# Design review: a minibinder against an MmcQ/YjbR family protein

The target is an MmcQ/YjbR family DNA-binding protein from Haloprofundus.

Target sequence: MVYPSAERSGRLSEAFENLVLSWPGVRISHRNGYATYCVGDRPFAVVDGMRLALTDLTSEAREALEKEWFADPFRGETGIVETWATVCISPDELESLLPFVRRSYEMARGVEW

Starting design: GLTREEIERLIDRLNEEAEEYFGGDTNKNEDFYVYFRRAVYRAWQDMGEITEEEIRAIAEKYIRIMLAAN

Co-folded model of the target and the binder:
Amino acid sequence: MVYPSAERSGRLSEAFENLVLSWPGVRISHRNGYATYCVGDRPFAVVDGMRLALTDLTSEAREALEKEWFADPFRGETGIVETWATVCISPDELESLLPFVRRSYEMARGVEW
Amino acid sequence: GLTREEIERLIDRLNEEAEEYFGGDTNKNEDFYVYFRRAVYRAWQDMGEITEEEIRAIAEKYIRIMLAAN
Repeated sequence: MVYPSAERSGRLSEAFENLVLSWPGVRISHRNGYATYCVGDRPFAVVDGMRLALTDLTSEAREALEKEWFADPFRGETGIVETWATVCISPDELESLLPFVRRSYEMARGVEW
Repeated sequence: GLTREEIERLIDRLNEEAEEYFGGDTNKNEDFYVYFRRAVYRAWQDMGEITEEEIRAIAEKYIRIMLAAN
């Protein structure tokens, strides 16, 4: 197995920002030591270190992440958010998660998925 | 078998020990953690329980993988 480390140039937060910042309405808010990605008034993702939390998924999508990516509830400063499915990933794996990221984004934006 | 709390502590300890192999390469450190941790959970899911020796074997495997990557 070969990991192309020479092609990996940044942290998960940098890779995620590059992925979504051009999407309509995306804004970044830095609170409590992690980056929150919103569209309008609704968050759709949080990035903290090597963890990505998708904050606006259906229960079916969250269950898929739990089974396929061993996602956990989000553990924030003020407590556990059961509905925010949090995965531990490499930046190179964001493409594999794009369908889930887009679903959270579209739900937060108000577009039916 | 080990409890979830014991597994998490062992993953963290072995991750810290593994850093000595990567010469301060932050990308390798992070990728080791991500892939090692996931492999442990996948093995635990497949077998229903997991031992410290099995977790250490997985760590050794991923150390070799990260050292071989360019």

Every structure here, and every gain, loss or lack of change in binding, is a computed estimate rather than a measurement.

## N27D/Y41S

Both mutations fall in the binder's second helix, where N27 has no stable contact with the target and Y41 rests against target F70. The candidate is predicted to bind far more weakly than the starting design, which remains the reference. The model cannot place it reliably. Serine is probably too small to cover the phenylalanine ring, although the two mutations are not separated here.

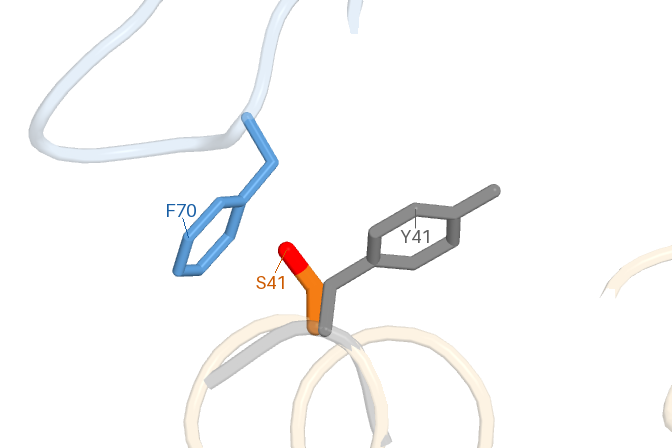
Y41S near target F70, overlaid on the reference pose, with the old side chain in gray, the new one in orange and target residues in blue. In every panel, a dashed line is a polar contact in that particular model; some don't hold up in repeat predictions, and the text doesn't count them.

## E30F/Y33L

In the same helix, E30 forms a salt bridge with target R11 and touches M50, while Y33 lies against target C88. By the model, this pair makes binding much less likely, and no dependable pose emerges. Phenylalanine cannot supply the charge that pairs with R11, and leucine has less reach than tyrosine. Either could matter.

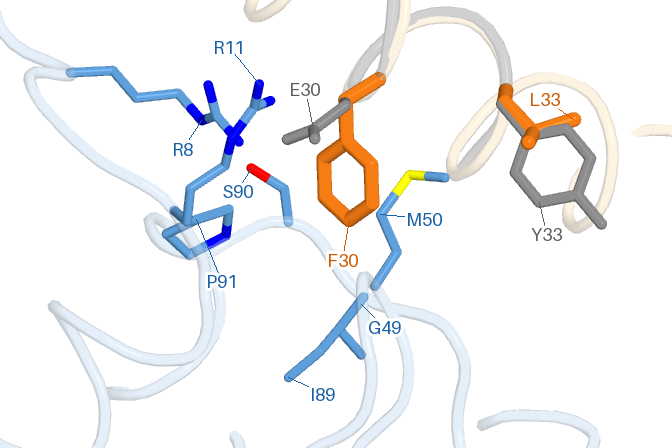
E30F/Y33L overlaid on the reference pose, with target residues including R11, M50 and I89.

## R42Y/Q45N

R42 and Q45, toward the end of the second helix, both lean on target F70. Replacing them is predicted to weaken binding. Y42 and N45 still touch F70, but the binder shifts, losing the salt bridge from its R4 to target D72 and the contact from its R38 to target W69. The cost may therefore lie in how the whole binder sits.

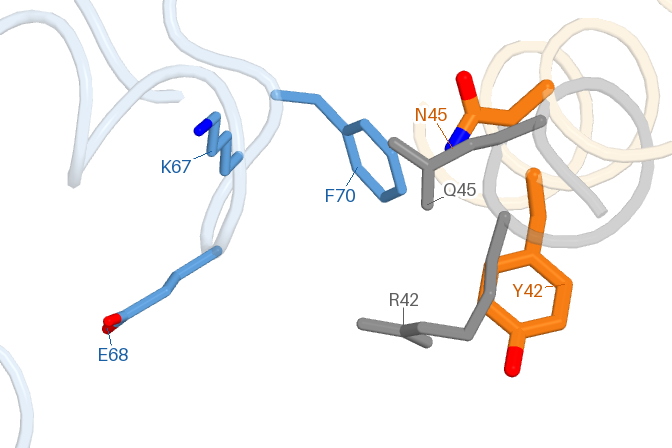
R42Y/Q45N beside target K67, E68 and F70.

## R42W

This candidate changes only R42, one of the binder residues against target F70. Predicted binding drops sharply, and the pose becomes uncertain. An aromatic neighbor for F70 is evidently not enough. Arginine's flexible, positively charged side chain probably suits this spot, near acidic target E68, better than a broad, rigid ring.

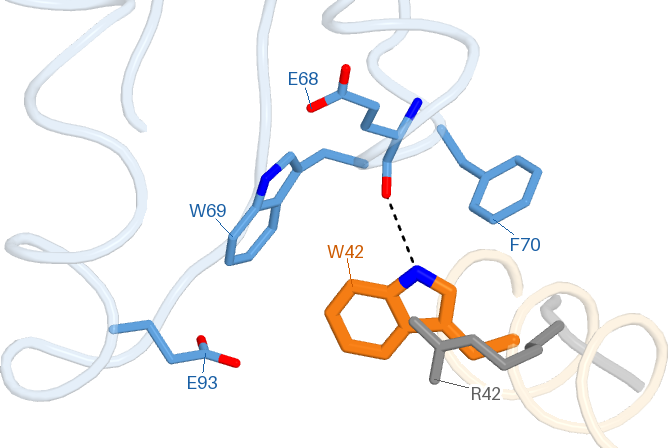
R42W with target E68, W69, F70 and E93.

## E30Q/R37E

Each of these binder residues makes a salt bridge, E30 with target R11 and R37 with target D72. The model rates the candidate far less likely to bind and finds no settled position for it. Glutamine neutralizes one pairing, while glutamate would set a negative charge against D72. Both are plausible causes.

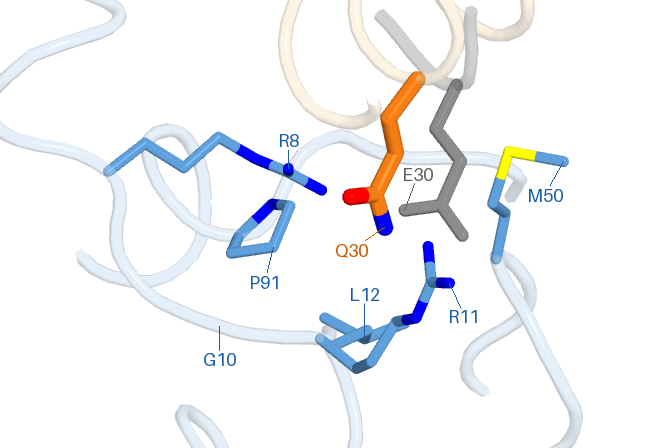
E30Q overlaid on the reference pose, with target residues including R8, R11 and M50.

## V34L/R42Y

Binder V34 nestles among target M50, C88 and I89, and R42 meets F70 two helical turns later. Together the mutations are predicted to weaken binding greatly, leaving no trustworthy pose. Leucine may be too long for the space valine fills. R42Y already appeared in a weaker candidate, however, so V34L cannot take the blame alone.

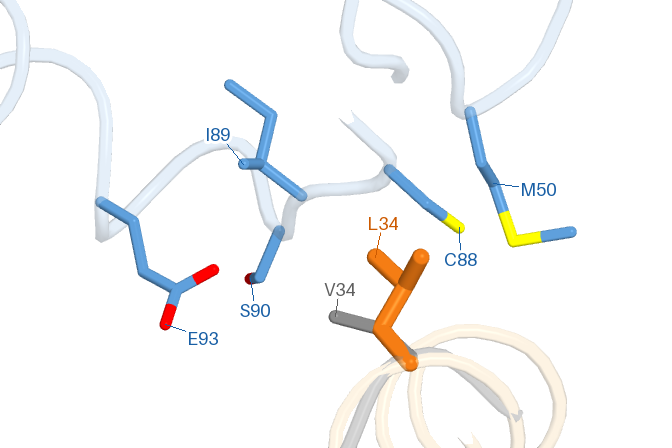
V34L overlaid on the reference pose, among target M50, C88, I89, S90 and E93.

## E30Y/V34P

E30 pairs with target R11, and V34, one turn along the binder helix, contacts target M50, C88 and I89. Binding becomes much less likely, by the model, and the binder's placement is unresolved. Tyrosine removes the negative charge. Proline, which lacks a backbone amide hydrogen, may also distort the helix in the middle of its binding face.

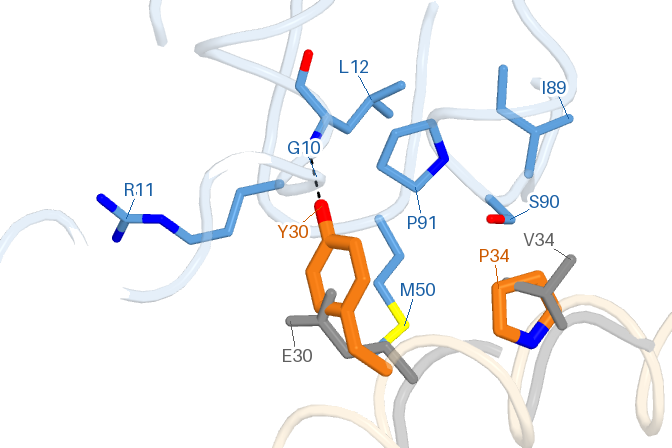
E30Y/V34P with target residues including R11, M50, I89 and S90.

## N27Y/Y33D

Binder N27 has no lasting contact in the reference, whereas Y33 touches target C88. The prediction is a large loss of binding, with no reliable pose to inspect. A short, charged aspartate is probably a poor substitute for a ring beside a nonpolar patch, though the added bulk at position 27 could also contribute.

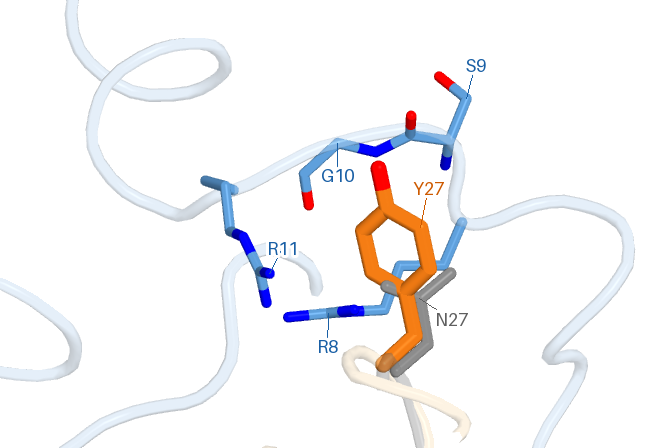
N27Y overlaid on the reference pose, near target R8, S9, G10 and R11.

## E30P/Y35T

This candidate replaces E30, the partner of target R11, and Y35, which lies across target S90 and E93. It is far less likely to bind, by the model, which cannot settle on a complex. Proline removes the charge and may strain the helix, while threonine offers much less surface than tyrosine. Their separate effects are unknown.

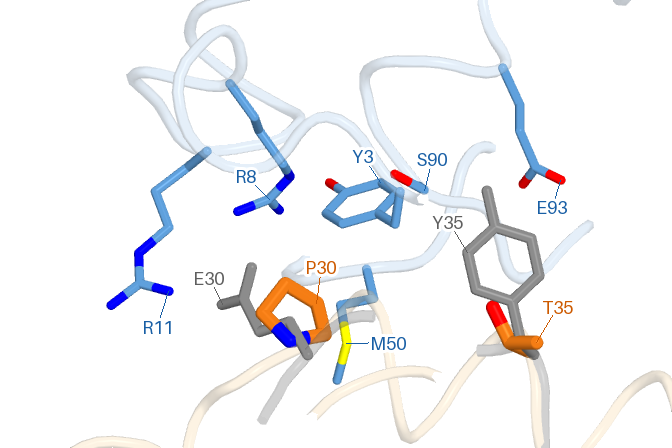
E30P/Y35T overlaid on the reference pose, with target residues including R11, M50, S90 and E93.

## Y41P/R42I

These adjacent binder residues both contact target F70. Changing them is predicted to weaken binding severely, and the pose is again uncertain. Proline within a helix and branched isoleucine beside it could disturb the segment that covers F70. Arginine's charge is lost as well.

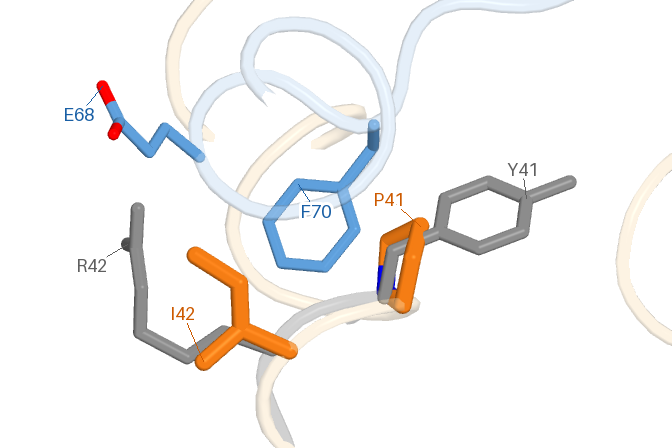
Y41P/R42I overlaid on the reference pose, beside target E68 and F70.

## E30K

Here E30, which bridges to target R11 and touches M50, changes on its own. The model predicts much weaker binding and gives no credible pose. Lysine presumably turns attraction to R11 into repulsion. Every candidate that removes this glutamate fares badly, but this one shows that a mutation at position 30 is sufficient by itself.

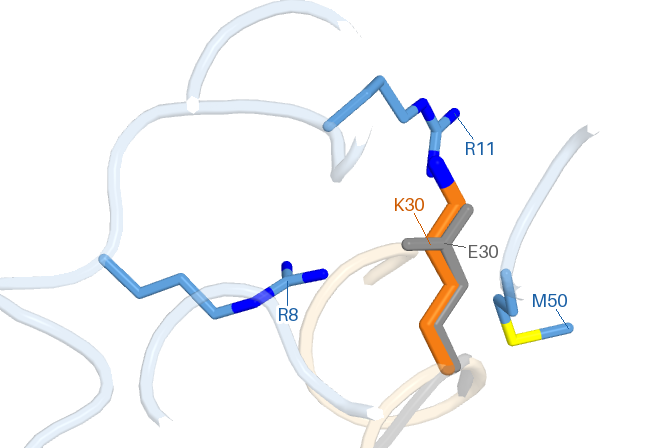
E30K overlaid on the reference pose, near target R8, R11 and M50.

## N15W

N15 sits in the binder's first helix and makes no consistent contact with the target. Tryptophan here is predicted to strengthen binding greatly, and the candidate becomes the reference. W15 reaches target M50, which binder E30 and V34 already touch from the second helix. Its large ring probably buries more of the methionine, extending a nonpolar patch without giving up an existing contact.

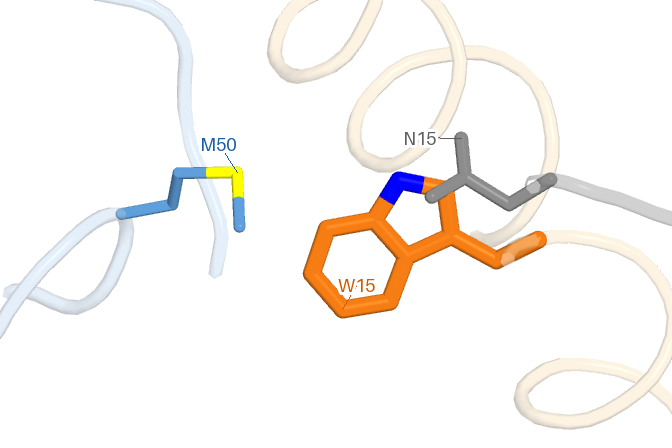
N15W beside target M50.

## N27D/R64A

In the reference carrying W15, binder N27 touches target R11 and makes a backbone hydrogen bond to it. R64, in the third helix, has no steady target contact. Predicted binding is essentially unchanged, so neither mutation is kept. D27 preserves both interactions and adds a salt bridge to R11, while A64 stays out of contact. The new bridge may add little because binder E30 and D31 already pair with that arginine. This tolerance also suggests that Y41S was the larger problem in N27D/Y41S, although that candidate lacked W15.

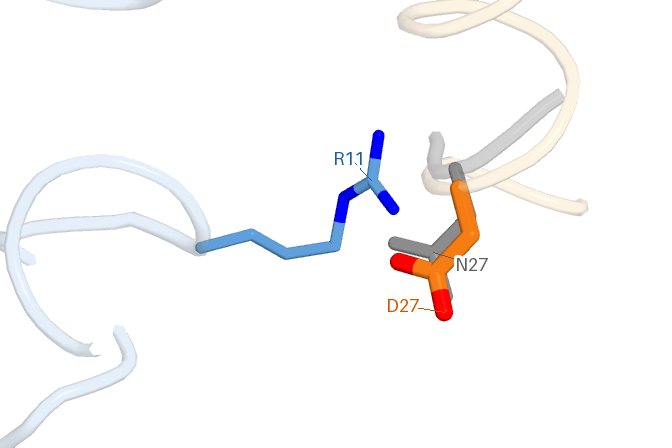
N27D beside target R11.

## D31N/R42Y

Binder D31 forms a salt bridge with target R11 and a hydrogen bond with S90, and R42 rests on target F70. By the model, the candidate is much less likely to bind. N31 only grazes R11 and S90, and binder Y35 loses contact with target E93, while Y42 still meets F70. Since asparagine is nearly the same shape as aspartate, the lost charge is a likely cause, but R42Y may share responsibility.

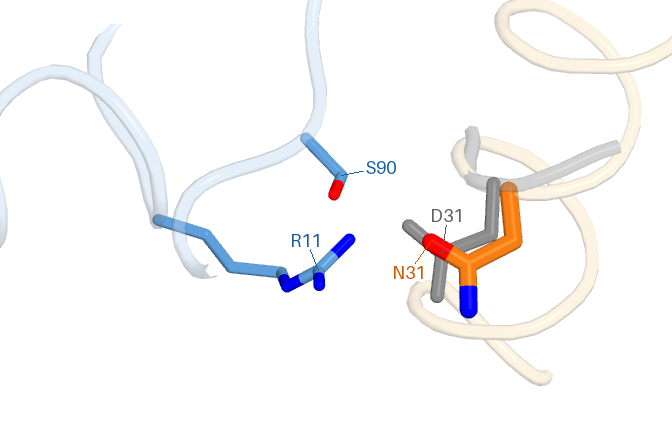
D31N with target R11 and S90.

## E8D/Y41L

E8, in the binder's first helix, lies close to the like charge of target D72, and Y41 contacts target F70. The pair is predicted to strengthen binding and joins W15 in the new reference. The shorter D8 has no stable target contact, and L41 still touches F70. Elsewhere, binder R37 gains contact with target C88, and R42 gains a hydrogen bond to the backbone of target E68.

Reduced repulsion could explain the gain, as could a closer fit around leucine, which keeps the nonpolar bulk that serine lacks without proline's backbone strain. Neither mutation is tested alone.

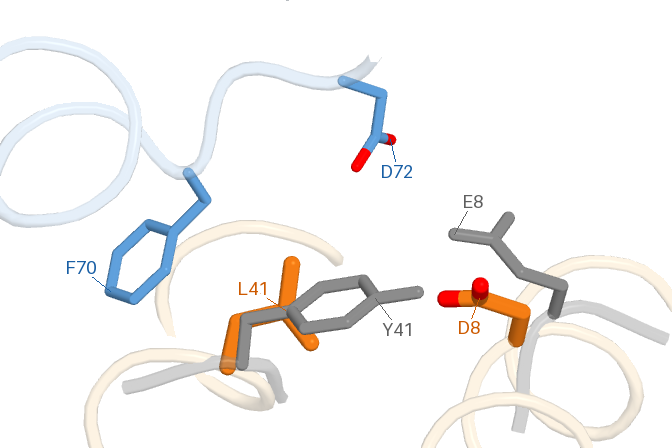
E8D/Y41L with target F70 and D72.

## E19I

E19 lies one turn beyond W15 in the first helix and has no regular contact with the target. The mutation is predicted to weaken binding and is dropped. I19 makes no steady contact either, yet binder W15 loses target M50, N27 loses R11, and D31 loses its hydrogen bond to S90. Binder D8 also comes close to target D72. The effect appears indirect, perhaps through a change in how the first helix sits.

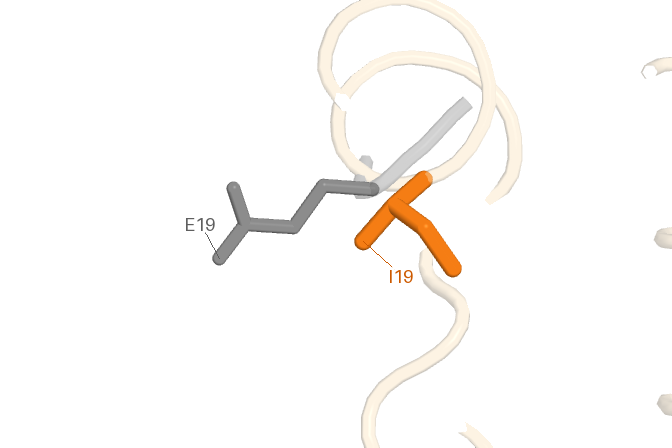
E19I, with no target residue close enough to be drawn.

## N27D/E60R

Binder N27 touches target R11, while E60 in the third helix has no persistent target contact. The candidate is about as likely to bind as the reference, by the model, and is not adopted. D27 again keeps the contact and adds a salt bridge to R11, and R60 gains no partner on the target. As before, further negative charge around R11 seems to offer little.

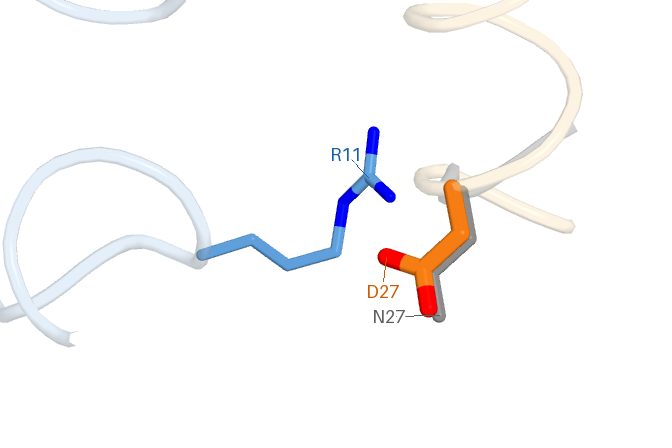
N27D next to target R11.

## R38Y/R42K

Binder R38 lies against target W69 and F70, hydrogen bonds to the backbone of C88 and forms a salt bridge with E93. R42 touches target F70 and hydrogen bonds to the backbone of E68. Predicted binding falls steeply, with no convincing pose. Tyrosine cannot reproduce R38's combination of charge and hydrogen bonding, which makes it the likelier cause. Lysine keeps the charge at position 42 but lacks arginine's flat guanidinium group, so it may contribute too.

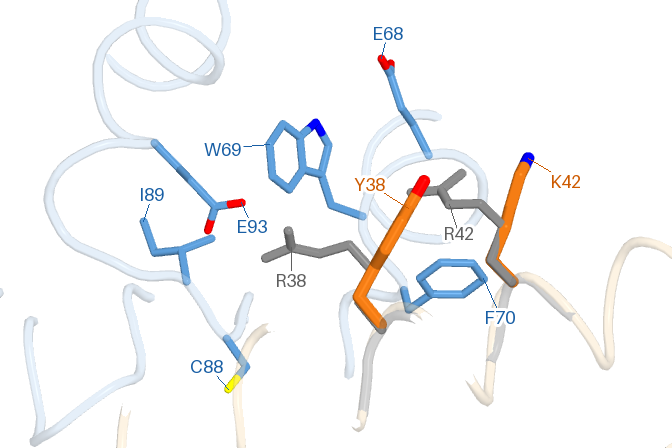
R38Y/R42K overlaid on the reference pose, with target E68, W69, F70, C88, I89 and E93.

## The resulting design

The best design overall carries E8D/N15W/Y41L. It is predicted to bind far more strongly than the starting design, and the model is confident in its interface.

Final design: GLTREEIDRLIDRLWEEAEEYFGGDTNKNEDFYVYFRRAVLRAWQDMGEITEEEIRAIAEKYIRIMLAAN

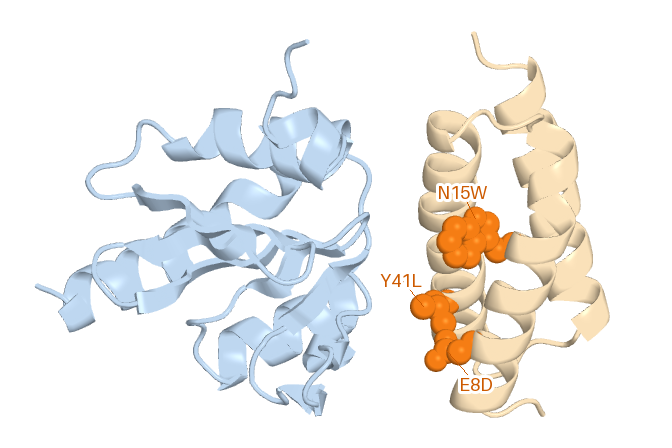
The whole final complex, with the target in pale blue, the binder in pale orange and the side chains that differ from the start as orange spheres.

## What the predictions favor

The binder's second helix carries most of the interface. At one end, the predictions favor acidic E30 and D31 facing target R11, with D31 also hydrogen bonding to S90. An additional acid at position 27 brings no evident benefit.

In the middle, they favor nonpolar cover for target M50, C88 and I89, supplied by compact V34 and aromatic Y33, with W15 reaching M50 from the first helix. N15W is the only gain traced to a single mutation. In the final model, binder Y33 also hydrogen bonds to target R51, and Y35 lies across target S90 and E93 and hydrogen bonds to D92. Positions 33 to 35 change only in paired mutations, so their individual requirements are less certain.

Farther along, arginines meet the target's acids and backbone. Binder R4 and R37 pair with target D72, although R37 also lies near the like charge of R51. R38 links target E93, the C88 backbone, W69 and F70, and R42 reaches the E68 backbone. Target F70 is further covered by binder L41, R42 and Q45. Leucine at position 41 is favored together with the shorter acid at position 8.

The predictions argue against removing the negative charges facing R11, crowding D72 with acids, placing proline in the binding helix, or exchanging R38 or R42 for aromatic rings. Positions without direct contacts also need care, since E19I weakens predicted binding without touching the target.